The starting design is a nanobody modelled against esterase HI_1161 from Flavobacteriales. Its three CDR loops and part of its framework lie across the target's strands, reaching a nearby helix and a loop.

Target sequence: MNEQDILQKFNEMSKNTLLETLDIEFTAVGEDFLSGKMPVTPKVHQPFGLLHGGASIVLAETLGSTLSNIILHSDDFVAVGQHVDANHLRPKKEGTIFGHATVVKQGRTSHLIKIEIKDENDKLICYTHLTNAIISKKHV

Starting nanobody: QWQLVESGGGLVQAGGSLRLSCTASGFKGRIFRYGWYRQTAGNEREWVAFIFLNGTMDYADSVKGRFTISRDNAKNTVYLQMNSLKPEDTAVYYCAAYIAKDFTETHWGQGTPVTVSS

Folding the sequences together gives this model.
């Protein structure tokens, strides 16, 4: 299955989920990375009309967890979110944010993923790390 | 050792069309996104369009409906078809490439000037 087919599959799987609600789209995938985007419209604003930091975290966790399960590629194990940290570095009112997740460490029992979120002009909006625990599907 | 080489700029009358090309070579990583930017004297570069690996395209509001970004992966080339050109589109146009391992650094071409006369 090539990269285009992988992206099409994951974007189809986003229907009727939070990803569709926020209009999150996966845009690129490779051996150790996954990219996506999310429009910044009123549905993701905080009360003062700027991008909600929590919405950025949804994009980051989506990319990080999806990437972790892609690289795990297991019938018996699944990657599940355990810890996320985030630094919100720049406001955004409109337009689009672009996230890029890369593998920092792929261990047997955990993955560490870095997710960087930027605007159209490469200004860093949010910087995140996600730790995923690798657990048996028998216990899920 | 990497290069981004733009071409296709020039002088055109308002309402006309131009097609810009940008060929990538010598990159040691996978390019996951190409972009076009433009710059007028005394101003910062302005984002114009992106194209991603999955073919998704995004455009600045000022060019929607008039400009089309596309790519030919076999040739490592990205294009910007510019239709219904306006004097306000006069700028130096820059190609940008984004490498999977280094999302923090944008790789820029040298630019190709476009002048739209009234």

Numbering runs sequentially along each chain, not by an antibody scheme. CDR1 and CDR3 meet at target Phe33 and His100, CDR2 follows target Glu25 to Ala28, and the framework touches target Glu120.

Nothing here is measured: all structures and outcomes are computational predictions. Each candidate makes replacements in the template, the best nanobody so far.

## Candidate 1

Problem: How does p.Ala100Met + p.Thr104Trp fare?

Solution: It is far inferior by the score. In the template's CDR3, Ala100 rests against target Phe33 and hydrogen-bonds through its backbone to target His100, while Thr104 only grazes target Glu116 and Lys118. With both enlarged, the nanobody cannot be placed reliably. Crowding is plausible, but neither replacement is isolated.

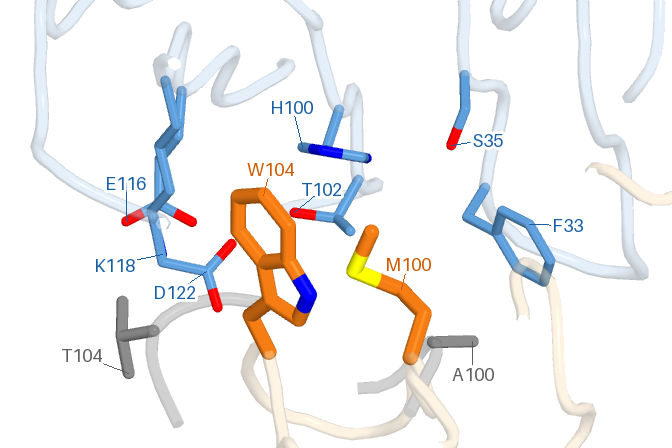
The p.Ala100Met + p.Thr104Trp site, with old side chains gray, new ones orange and target residues, including Phe33, His100 and Glu116, blue. Throughout, dashed lines are the polar contacts of just the one model drawn; only those that persist from model to model count as bonds in the text.

## Candidate 2

Problem: What comes of p.Thr56Asn + p.Ala100Val?

Solution: By the score, the pair is far inferior. Binder Thr56 in CDR2 touches and hydrogen-bonds to target Glu25, and valine adds a branch where alanine meets target Phe33. No dependable pose emerges to show which change matters.

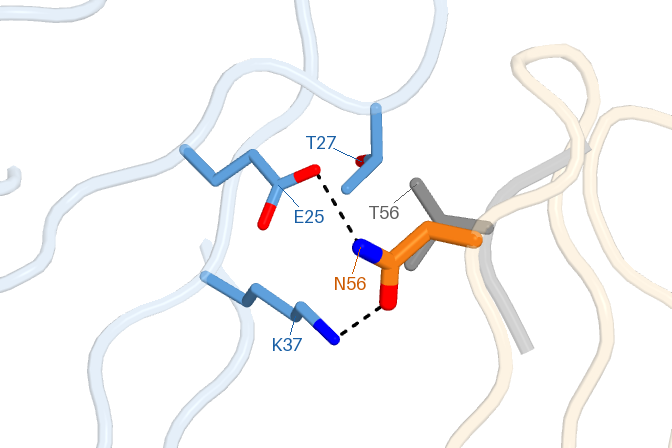
The p.Thr56Asn replacement beside target Glu25, Thr27 and Lys37.

## Candidate 3

Problem: How does p.Phe32Tyr + p.Thr106Ile compare?

Solution: It is about level by the score, so the template stays. In CDR1, Tyr32 keeps the ring's contacts with target Ala28, Phe33 and His100 but drops Ser35. In CDR3, Ile106 trades a hydrogen bond to target Asp122 for packing, and binder Arg33 loses its salt bridge to that aspartate.

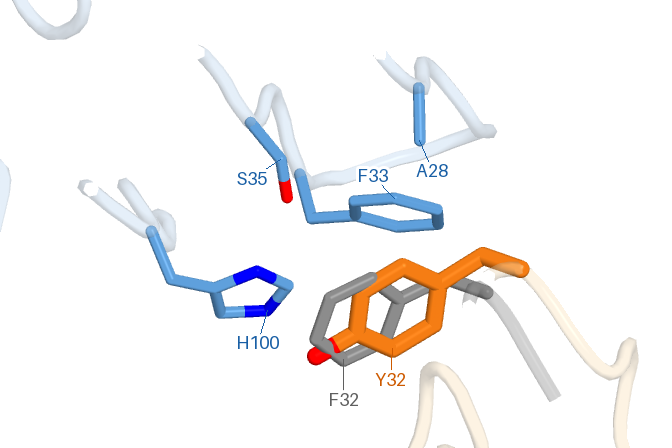
The p.Phe32Tyr replacement among target Ala28, Phe33, Ser35 and His100.

## Candidate 4

Problem: What does p.Tyr98Arg do?

Solution: It makes the design far inferior by the score. Binder Tyr98 in CDR3 lies against target Asp122. Arginine could in principle pair with that acid, yet the complex becomes uncertain. The ring may help support the loop.

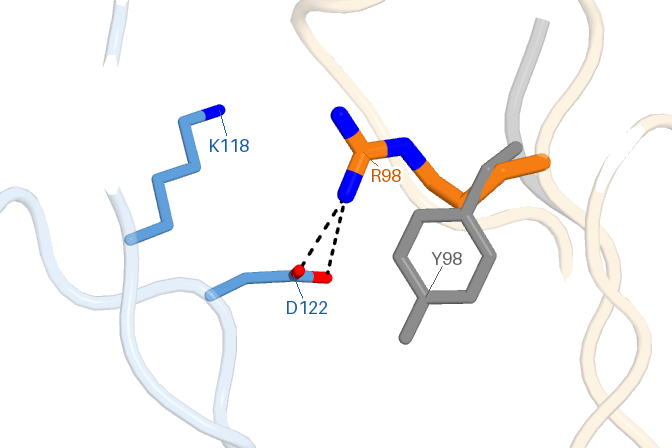
The p.Tyr98Arg replacement near target Lys118 and Asp122.

## Candidate 5

Problem: What follows from p.Thr106Tyr?

Solution: The result is far inferior by the score. Binder Thr106 hydrogen-bonds to target Asp122, whereas tyrosine yields no trustworthy placement. A large, rigid ring may not fit beside this target loop.

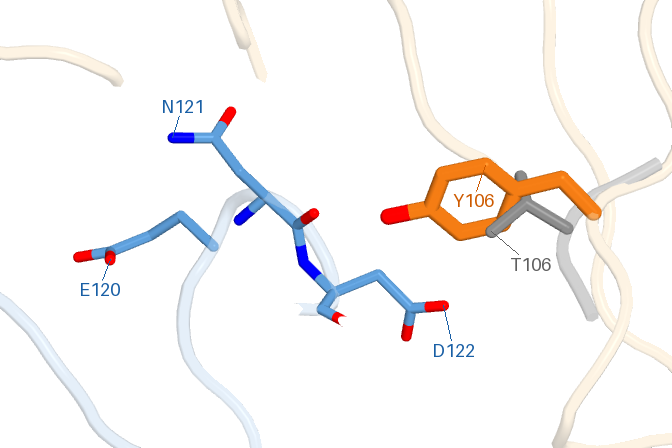
The p.Thr106Tyr replacement beside target Glu120, Asn121 and Asp122.

## Candidate 6

Problem: Where does p.Arg30Tyr stand?

Solution: It is inferior by the score. In CDR1, a salt bridge to target Glu3 becomes simple packing, which suggests the charge is useful. Binder Phe52 gains contact with target Lys37, but binder Phe32 leaves target Phe33, Ser35 and His100, and binder Asp61 nears the like-charged target Glu94.

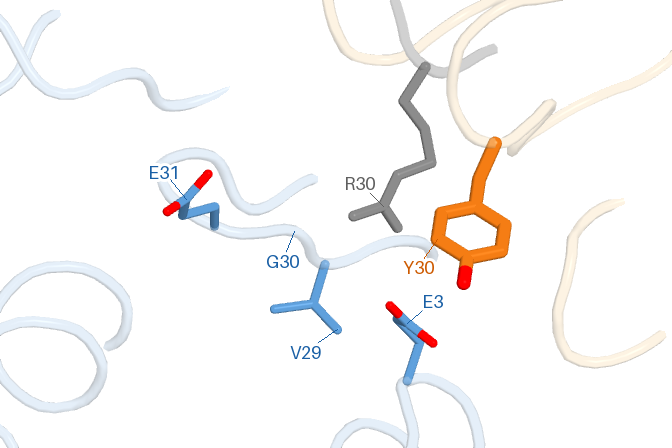
The p.Arg30Tyr replacement with target Glu3, Val29, Gly30 and Glu31.

## Candidate 7

Problem: What happens with p.Ala100Tyr?

Solution: This candidate is far inferior by the score. Alanine's fit against target Phe33 and His100 gives way to an unreliable pose. Since the replacement stands alone, it suggests limited room at binder position 100.

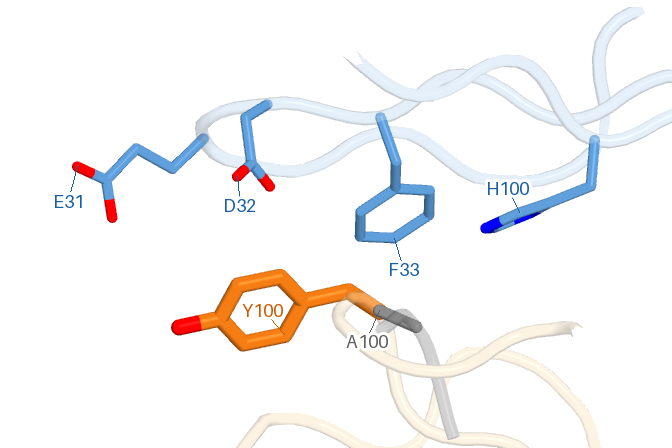
The p.Ala100Tyr replacement near target Asp32, Phe33 and His100.

## Candidate 8

Problem: How does p.Leu53Gln + p.Thr106Leu fare?

Solution: It is superior by the score and becomes the template. In CDR2, Gln53 still touches target Ala28. It lacks leucine's backbone bond to target Gln4, but its amide hydrogen-bonds to target Glu3 and the Val29 backbone, which a hydrocarbon side chain cannot do. Binder Leu106 leans on target Asp122 instead of hydrogen-bonding to it.

Elsewhere, binder Tyr98 gains hydrogen bonds to target Lys118 and Asp122, and binder Lys101 forms a salt bridge with target Asp32. Binder Arg33 loses its salt bridge, and binder Asn54 leaves target Leu7. Neither replacement can take sole credit.

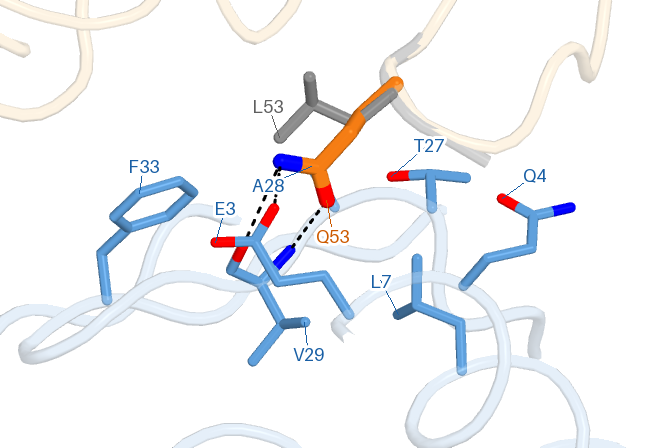
The p.Leu53Gln replacement among target Glu3, Gln4, Ala28 and Val29.

## Candidate 9

Problem: What does p.Ala100Ser do?

Solution: Superior by the score, it is carried forward. The template's Ala100 now only touches target Phe33. Serine keeps that contact and restores the backbone hydrogen bond to target His100, probably suiting the site because it adds polarity with little bulk. Binder Arg33, Phe52 and Asn54 gain contacts with target Phe98, Lys37 and Leu7 respectively, while binder Tyr98 loses its bond to target Lys118.

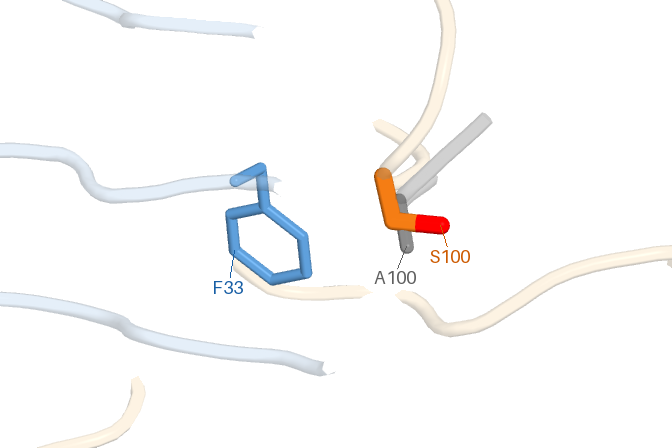
The p.Ala100Ser replacement beside target Phe33.

## Candidate 10

Problem: How does p.Leu106Gln compare?

Solution: By the score, it is inferior. Both side chains touch target Asp122, but binder Arg33 and Phe52 lose their new contacts, and binder Ser100 its backbone bond. Nonpolar leucine may seat CDR3 better than glutamine does.

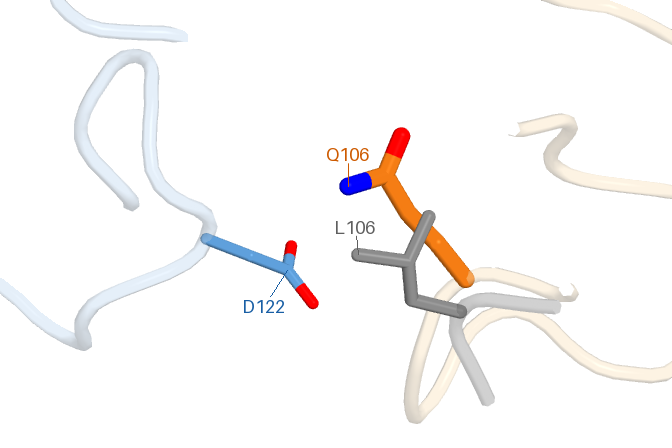
The p.Leu106Gln replacement beside target Asp122.

## Candidate 11

Problem: What follows from p.Phe103Tyr?

Solution: The design is superior by the score and takes over as template. In CDR3, Phe103 lies against target His100, Glu116 and Lys118, with a backbone hydrogen bond to the lysine. Binder Tyr103 merely brushes target Lys114. These contacts do not explain the gain.

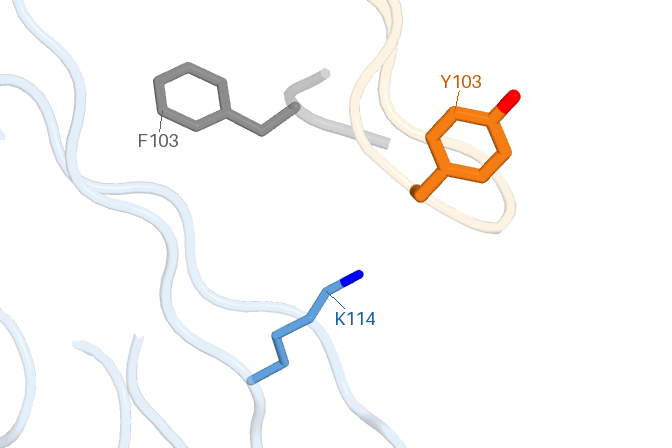
The p.Phe103Tyr replacement near target Lys114, with the old binder laid onto the new pose.

## Candidate 12

Problem: What comes of p.Asp58Gln?

Solution: It proves far inferior by the score. In CDR2, Asp58 forms a salt bridge with target Lys37. Neutral glutamine instead hydrogen-bonds to target Thr96 and touches target Thr96 and Phe98. Binder Arg30 and Arg33 lose packing, and binder Gln53 loses a backbone bond to target Thr27, so the charge pair may anchor a wider area.

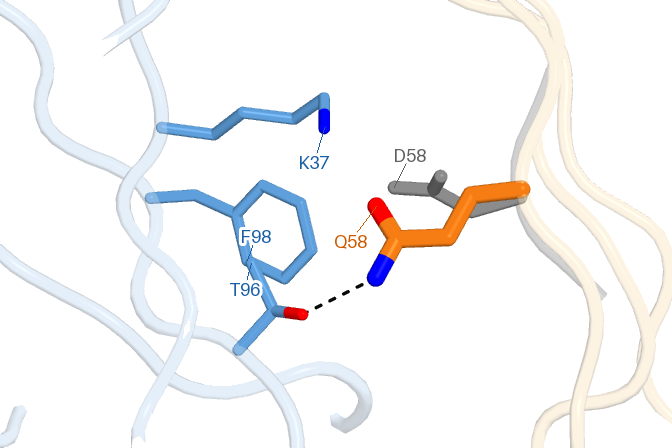
The p.Asp58Gln replacement with target Lys37, Thr96 and Phe98.

## Candidate 13

Problem: Where does p.Arg30Tyr + p.Thr56Arg stand?

Solution: The pair is far inferior by the score. Binder Tyr30 still touches target Phe33 but replaces the salt bridge to target Glu3 with a hydrogen bond and packing. Binder Arg56 turns a hydrogen bond to target Glu25 into a salt bridge, and binder Thr104 gains a bond to target His100. Losing Arg30 probably contributes, as in Candidate 6, but the share of Arg56 is unknown.

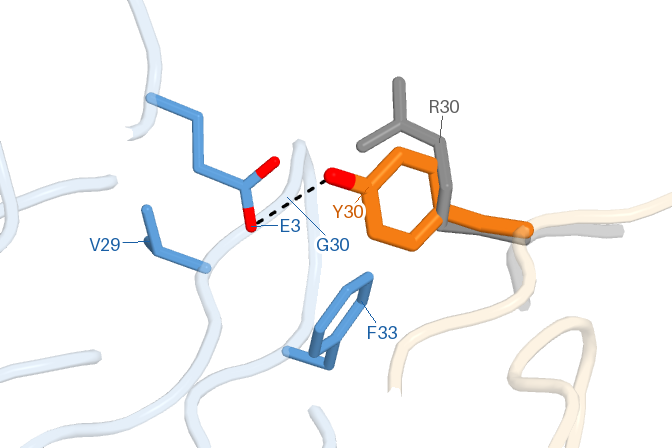
The p.Arg30Tyr replacement near target Glu3, Val29 and Phe33.

## Candidate 14

Problem: What happens with p.Gln53Leu + p.Asn54Lys?

Solution: By the score, this is far inferior. In the template, Gln53 and Asn54 both pair backbone to backbone with target Thr27, and their amides bond to target Glu25 and the backbones of Phe26 and Val29. The candidate has no reliable pose, perhaps because leucine and lysine cannot reproduce that network.

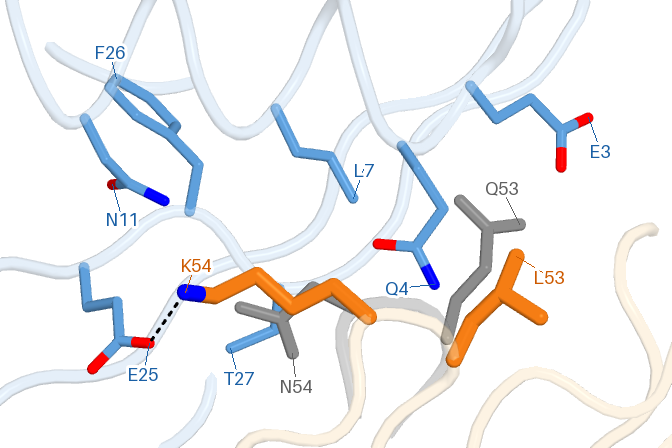
The p.Gln53Leu + p.Asn54Lys site with target Gln4, Leu7, Glu25, Phe26 and Thr27.

## Candidate 15

Problem: What does p.Thr104His do?

Solution: It leaves the design roughly unchanged by the score, and the template keeps Thr104. Both side chains hydrogen-bond to target Glu116, so either polar group appears to serve.

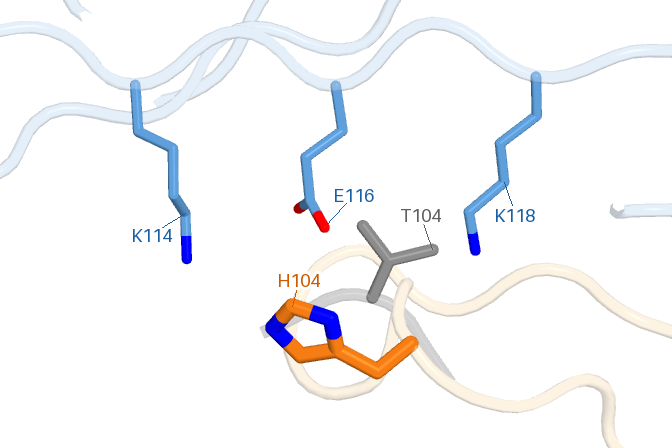
The p.Thr104His replacement near target Lys114, Glu116 and Lys118, with the old binder laid onto the new pose.

## Candidate 16

Problem: How does p.Phe32Tyr + p.Ser100Phe fare?

Solution: It comes out inferior by the score. Binder Tyr32 retains phenylalanine's partners. Binder Phe100 spreads over target Asp32, Phe33 and Thr102 but lacks the hydrogen bond that serine now makes to target His100. That exchange is the likelier cause, though it is not isolated.

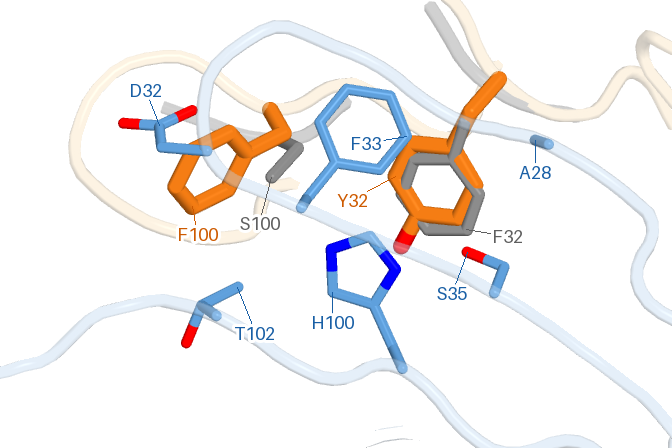
The p.Phe32Tyr + p.Ser100Phe site with target Ala28, Asp32, Phe33, His100 and Thr102.

## Candidate 17

Problem: How does p.Gln53Glu compare?

Solution: Glutamate is far inferior by the score. Binder Gln53 hydrogen-bonds to the backbone of target Val29, while the candidate cannot be positioned with confidence. Glutamate has a similar shape but lacks the amide's hydrogen-bond donor, and nearby target Glu3 may repel it.

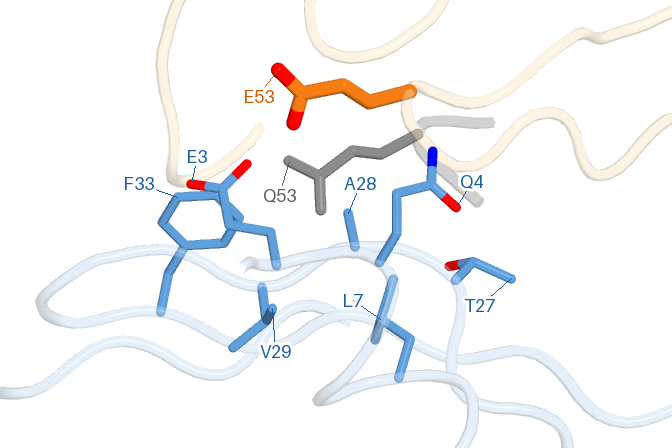
The p.Gln53Glu replacement among target Glu3, Thr27, Ala28 and Val29.

## Candidate 18

Problem: What follows from p.Phe32Asn?

Solution: The candidate is inferior by the score. Ring packing against target Ala28, Phe33 and His100 gives way to a hydrogen bond with target Ser35, apparently a poor trade. Binder Arg30 shifts its packing from target Phe33 to Glu3, and framework Trp47 loses its backbone bond to target Asn121.

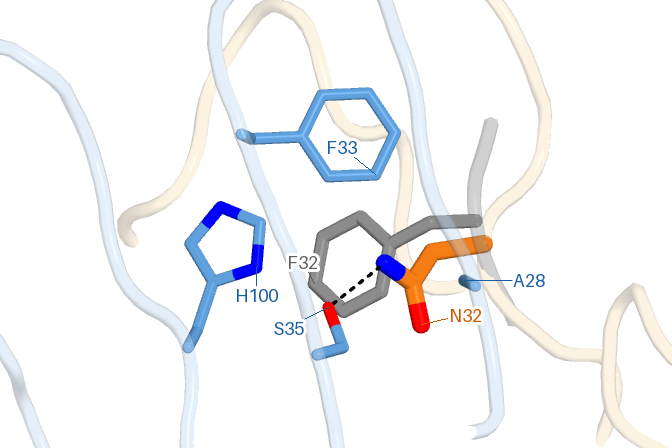
The p.Phe32Asn replacement among target Ala28, Phe33, Ser35 and His100.

## The design and its target

The best design carries p.Leu53Gln + p.Ala100Ser + p.Phe103Tyr + p.Thr106Leu. It is far superior to the start by the score, and its interface is predicted with confidence.

Final nanobody: QWQLVESGGGLVQAGGSLRLSCTASGFKGRIFRYGWYRQTAGNEREWVAFIFQNGTMDYADSVKGRFTISRDNAKNTVYLQMNSLKPEDTAVYYCAAYISKDYTELHWGQGTPVTVSS

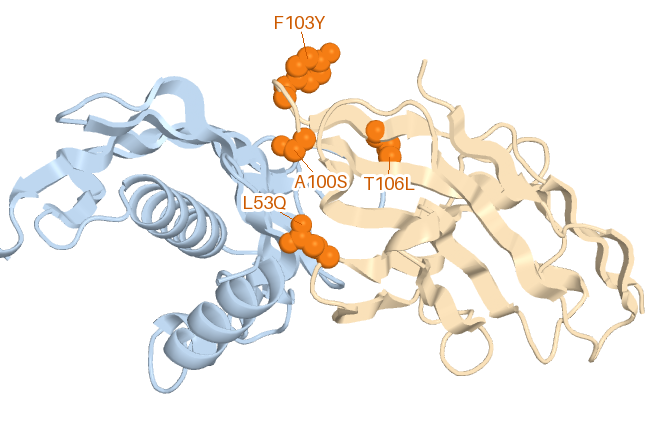
The whole final complex, with the target pale blue, the binder pale orange and side chains that differ from the start as orange spheres.

The predictions favor a CDR2 that hydrogen-bonds along target Glu25 to Val29 through neutral, polar Gln53, Asn54 and Thr56. They also favor complementary charges on either side: binder Arg30 for target Glu3, and binder Asp58 for target Lys37. An aromatic ring at binder position 32 covers target Ala28, Phe33 and His100. Binder Tyr37, Trp47, Phe50 and Phe52 supply further contacts around target Phe98 and Glu120, though their alternatives are untested.

In CDR3, the predicted preferences are small, polar serine at 100, tyrosine at 103, a hydrogen-bonding side chain at 104, and leucine over glutamine at 106. The models argue against bulk at binder position 100, arginine at 98, tyrosine at 106, an acid at 53, and giving up the salt bridges at 30 and 58, even when new contacts appear in exchange.